# Shaping a nanobody against lactoylglutathione lyase

A phenylalanine on a surface loop of lactoylglutathione lyase marked this binding site, where aromatic side chains alternated with acidic ones. The binder was a nanobody, and each mutant was compared with the current lead, the best design up to that point. Nothing was measured at the bench: all structures and outcomes here were computed predictions.

Target sequence: MLSDASVTTMLPVKDMDRARAFYEGCLGLRPSGFRPDGKFIYMVGGSTLALFPKPEGTKADHTAISFRVENIAASIEEMKRAGVKFEDYDFPGLKTVNHVCVLGAEKAAWFKDTEGNYLCLHEDLPEG

Starting nanobody: EVQLVESGGRLVRTGGSLRLSCAASGFTSDIRALGWFRQAPGKEREVVAAILKIPRSEWHADFVKGRFTISRDNAKNTVYLQMNSLKPEDTAVYYCAAIKGSNKIRLSEVDYWGQGTQVTVSS

Residues are numbered sequentially along each chain, not by an antibody scheme. At the start, the nanobody's second binding loop, CDR2, lay against target Phe91 and Tyr89, while CDR1 and CDR3 made polar contacts with target Glu87, and CDR3 also with Asp90. Every swap was made in the nanobody.

## CDR2 and CDR3 along the aromatic loop

Once proline 55 to serine and arginine 106 to lysine were made together, the predicted interaction was severely undermined. Pro55 had nestled against target Tyr89, Leu94 and Trp110, and Arg106 had formed a salt bridge with target Asp90. The mutant could not be placed reliably on the target, and either swap could have been responsible.

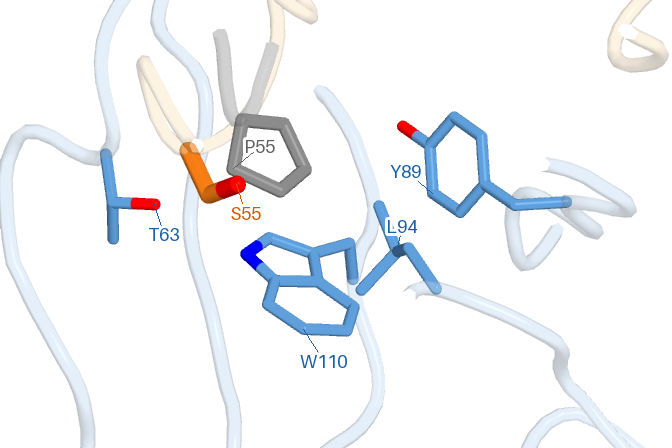
Proline 55 to serine near target Tyr89, Leu94 and Trp110, with the old side chain gray, the new one orange and target residues blue. Here and below, any dashes link polar atoms that lie close in one sampled model; a bond that most other predictions lack is treated as absent in the text.

What alanine 50 to isoleucine and lysine 104 to tyrosine produced was essentially unaltered predicted binding. Ile50 rested on target Phe91, which alanine had only grazed, and Tyr104 reached target Tyr89 while keeping lysine's contact with Asp90. The extra contact brought no net benefit, and neither swap was kept.

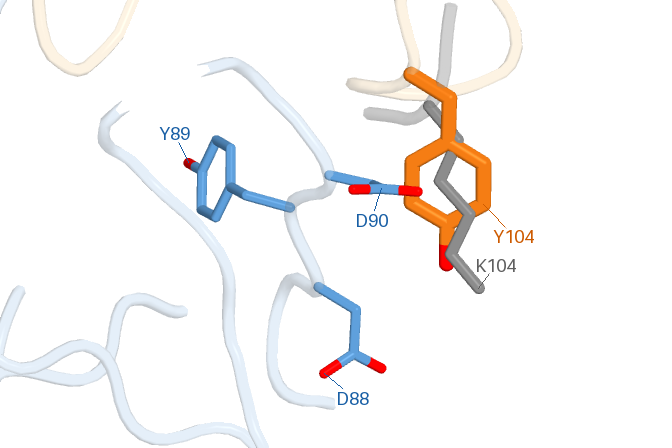
Lysine 104 to tyrosine beside target Asp88, Tyr89 and Asp90.

Modelling proline 55 to lysine suggested far poorer binding. No dependable bound structure emerged, but a long, charged side chain was probably a poor substitute for a compact ring among the hydrophobic target residues Tyr89, Leu94 and Trp110.

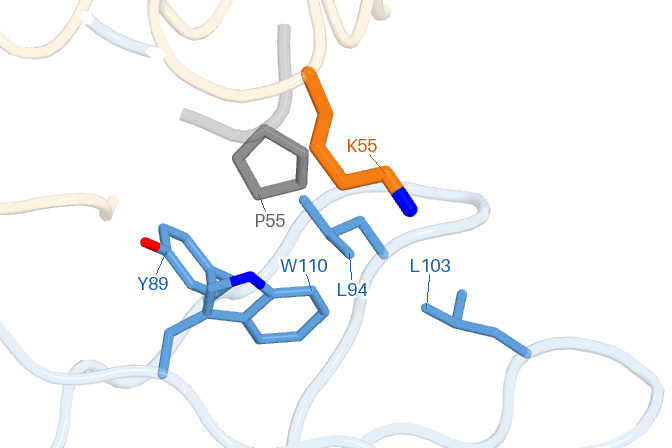
Proline 55 to lysine among target Tyr89, Leu94, Leu103 and Trp110.

The leucine 52 to valine mutant, built from the same lead, was predicted to be the weaker binder. Leu52 had spanned target Tyr89 and Phe91. Valine is shorter and branches nearer the backbone, so it may have fitted the two rings less well, although the mutant's placement was too uncertain to show this.

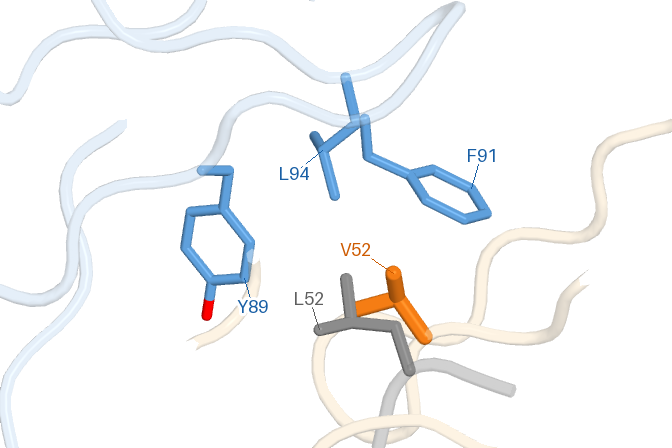
Leucine 52 to valine beside target Tyr89, Phe91 and Leu94.

## Polar contacts and the neighbouring hydrophobic patch

With lysine 53 to phenylalanine and asparagine 103 to arginine in place, the computed interaction was greatly weakened. Lys53 had lain against target Asp61. Asn103 had hydrogen-bonded to target Glu87 and the backbone of Asp88 while touching Tyr89. The mutant found no convincing position, leaving the two effects unresolved.

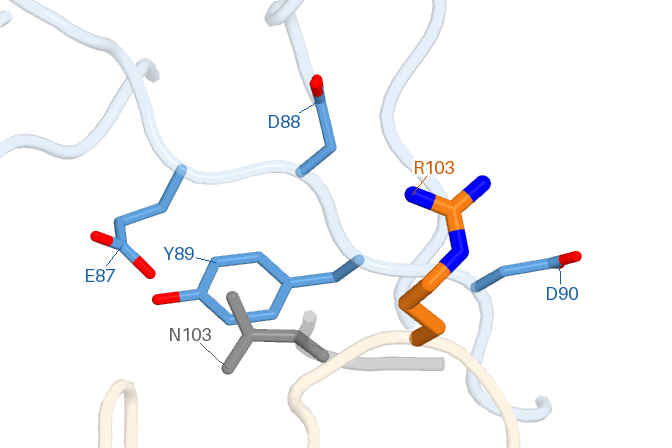
Asparagine 103 to arginine beside target Glu87, Asp88, Tyr89 and Asp90.

Aspartate 30 to asparagine with arginine 32 to lysine produced about the same predicted binding, and the current lead stood. Neither residue at position 30 held a lasting contact with the target. Lys32 preserved arginine's salt bridge to target Glu87 and avoided its close approach to the like charge of target Lys112, with no evident advantage.

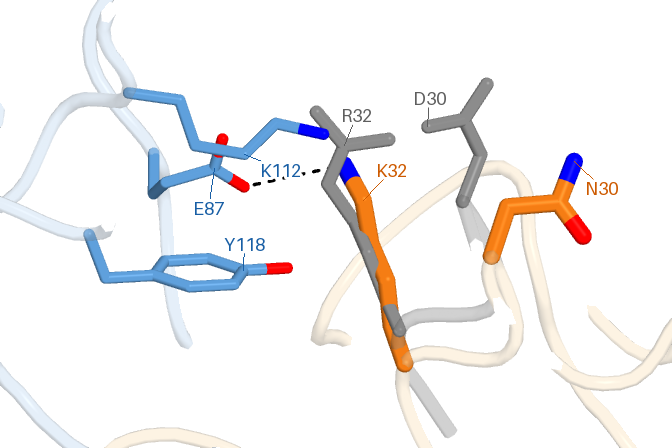
Arginine 32 to lysine and aspartate 30 to asparagine, with target Glu87, Lys112 and Tyr118.

Evaluating asparagine 103 to tyrosine pointed to poorer predicted binding. Asparagine's small amide had served two hydrogen-bond partners, target Glu87 and the Asp88 backbone. A bulky ring probably could not reproduce that geometry, though the mutant yielded no trustworthy complex to inspect.

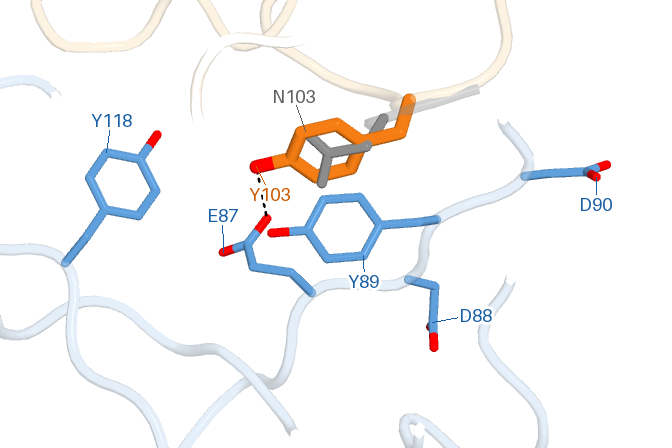
Asparagine 103 to tyrosine near target Glu87, Asp88, Tyr89 and Asp90.

Built from the current lead, the proline 55 to leucine mutant was the weaker binder in the prediction. Its contacts could not be established, but the loss was smaller than with lysine. Hydrophobicity therefore seemed only part of what suited the patch around target Trp110; proline's shape or its restraint of the CDR2 backbone may also have mattered.

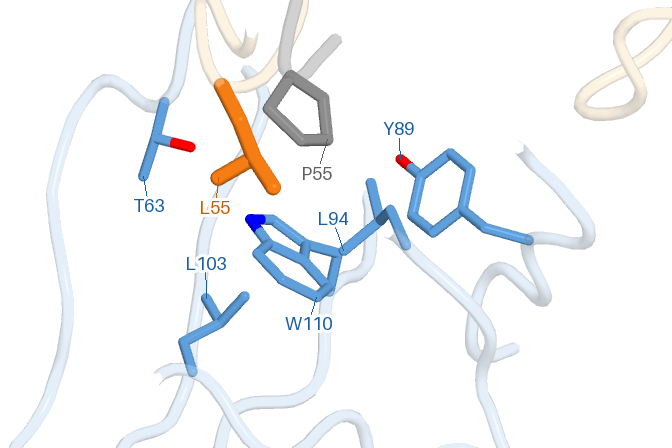
Proline 55 to leucine among target Thr63, Tyr89, Leu94 and Trp110.

Once arginine 32 to leucine and leucine 52 to arginine were combined, the modelled interaction was badly undermined. One swap removed the charge paired with target Glu87, and the other put a charge where leucine had met target Tyr89 and Phe91. Both were plausible liabilities, and no credible bound arrangement remained.

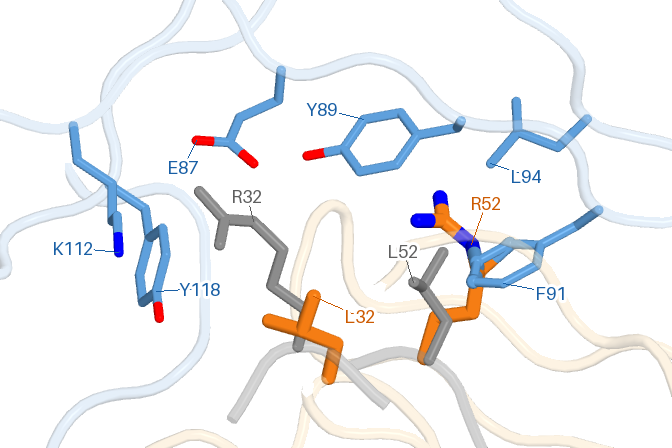
Leucine 52 to arginine and arginine 32 to leucine, with target Glu87, Tyr89, Phe91 and Lys112.

## Around the target's Asp61, Asp90 and Glu87

What isoleucine 54 to valine produced was tighter predicted binding, and this mutant became the current lead. Like isoleucine, Val54 touched target Asp61, His62 and Tyr118 and made a backbone hydrogen bond to Tyr89. Elsewhere, nanobody Lys104 lost its contact with target Asp90. These contacts did not explain the gain, though a side chain one carbon smaller may have fitted more comfortably.

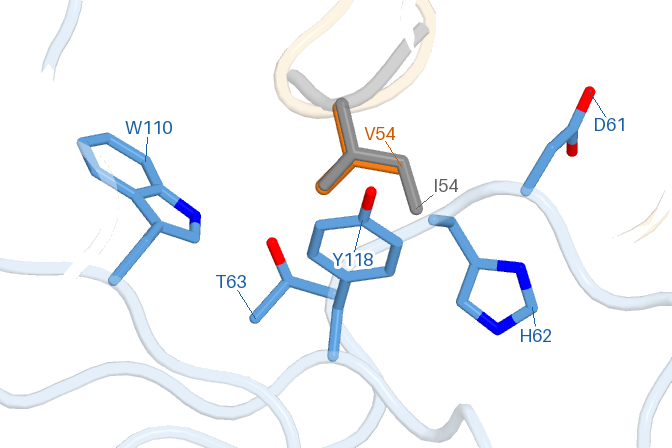
Isoleucine 54 to valine beside target Asp61, His62 and Tyr118.

Modelling lysine 104 to serine suggested better binding, and the swap was carried forward with Val54. Ser104 touched target Asp90, which lysine no longer did. Nanobody Asn103 gained a backbone-to-backbone hydrogen bond with that aspartate, while Ala50 and Ile105 gained contacts with target Phe91 and Pro92, respectively. The smaller residue may have let CDR3 settle closer to the target loop.

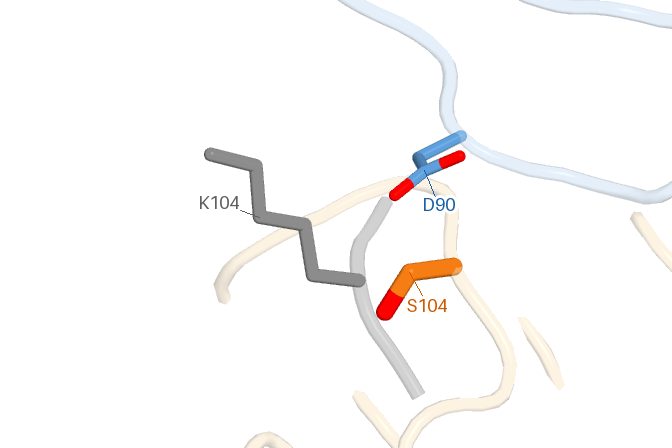
Lysine 104 to serine beside target Asp90.

A mutant combining asparagine 103 to aspartate and serine 104 to isoleucine, built from this new lead, was predicted to be much the weaker binder. Ile104 still touched target Asp90. Asp103 stayed against target Tyr89 but lost the hydrogen bonds to Glu87, Asp88 and Asp90. Replacing a hydrogen-bond donor with a negative charge among acids was a likely cause, although neither swap was tested alone.

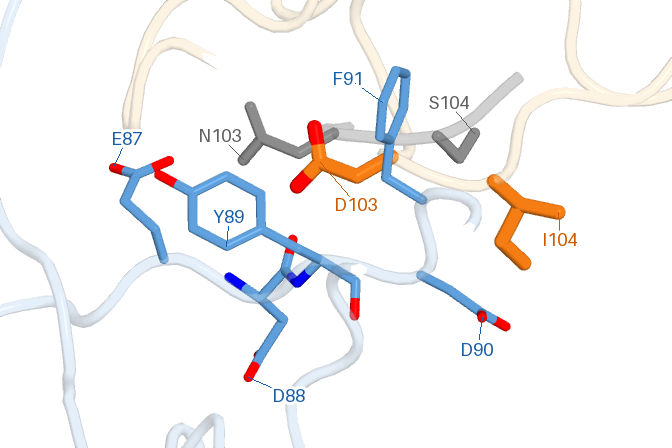
Asparagine 103 to aspartate and serine 104 to isoleucine along target Glu87 through Phe91.

After arginine 32 to isoleucine was made, the predicted interaction weakened sharply. Ile32 made no stable contact, so the salt bridge with target Glu87 vanished, and nanobody Arg106 also stopped packing against target Asp90. Since the mutant carrying Lys32 had held its ground, positive charge appeared to be the useful feature here.

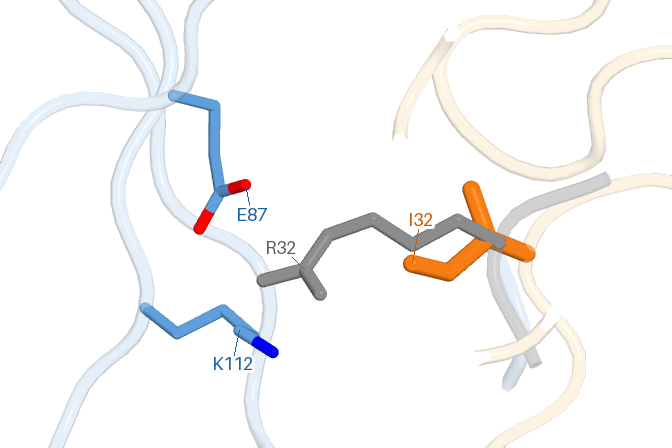
Arginine 32 to isoleucine near target Glu87 and Lys112.

## CDR2 around the target's Phe91

Serine 57 to leucine with glutamate 58 to isoleucine produced tighter predicted binding, and both joined the current lead. Leu57 kept serine's contact with target Phe91 and extended to Leu94. Glu58 had only brushed that phenylalanine, and Ile58 had no consistent partner. Broader hydrophobic coverage could have helped, as could removing a negative charge near an acidic site, so the credit belonged to the pair.

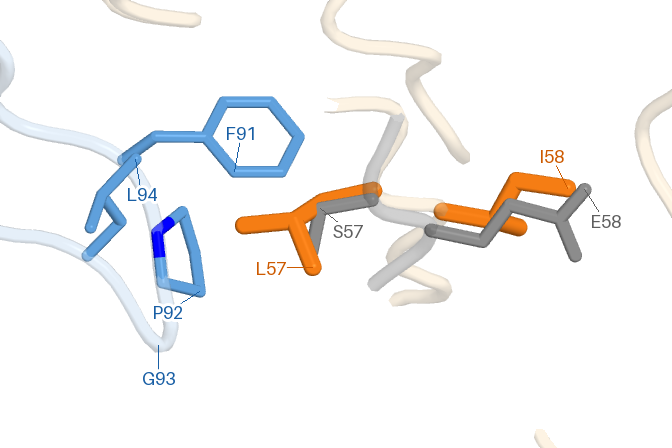
Serine 57 to leucine and glutamate 58 to isoleucine beside target Phe91, Pro92, Gly93 and Leu94.

Modelling leucine 52 to isoleucine suggested far poorer binding. Ile52 held target Phe91 but lost Tyr89. The packing around Phe91 also shifted: nanobody Ala50, Leu57 and Trp59 let go of it, while Ala33 and Asn103 came into contact, and Ser104 picked up its intermittent contact with target Asp90. Moving a single branch point apparently disturbed the whole cluster, echoing the loss with valine.

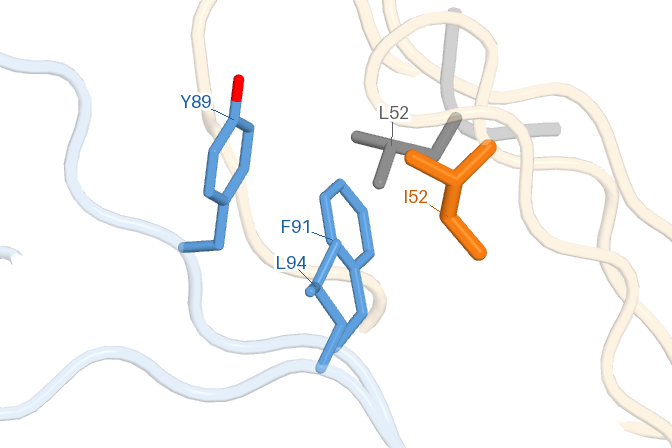
Leucine 52 to isoleucine beside target Tyr89, Phe91 and Leu94.

## The whole interface

The best design carried isoleucine 54 to valine, serine 57 to leucine, glutamate 58 to isoleucine and lysine 104 to serine. It was predicted to bind far better than the start, with a confidently modelled interface that also included a salt bridge from framework Arg72 to target Asp61.

Final nanobody: EVQLVESGGRLVRTGGSLRLSCAASGFTSDIRALGWFRQAPGKEREVVAAILKVPRLIWHADFVKGRFTISRDNAKNTVYLQMNSLKPEDTAVYYCAAIKGSNSIRLSEVDYWGQGTQVTVSS

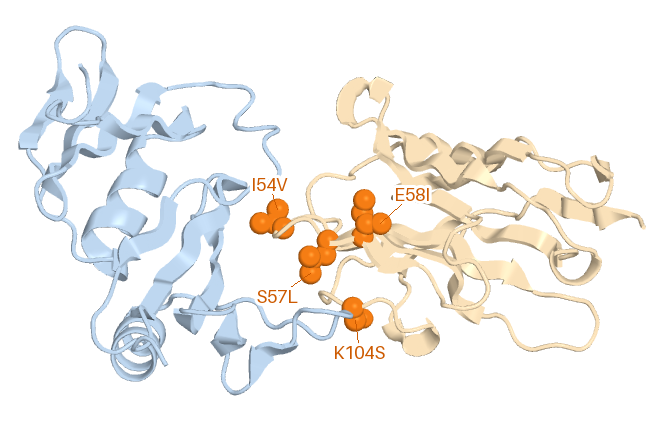
The final complex, with the target pale blue, the nanobody pale orange and side chains that differ from the start as orange spheres.

The predictions favored a binder that covered target Tyr89, Phe91 and Leu94 with closely fitted hydrophobic side chains. Leucine at nanobody position 52 and proline at 55 outperformed every replacement tried, with Trp59 and Ile105 completing the cover. Leu57, introduced together with Ile58, extended it. Smaller residues were preferred at two positions: valine at 54 and serine at 104.

For the target's acidic stretch, the favored designs had a positive charge at nanobody position 32, a neutral hydrogen-bonding amide at 103, and Arg106 paired with target Asp90, though that arginine was never varied alone. The predictions argued against branching near the backbone at 52, charge in the hydrophobic patch, bulky or charged replacements at 103, and hydrophobic residues in place of the charge facing target Glu87.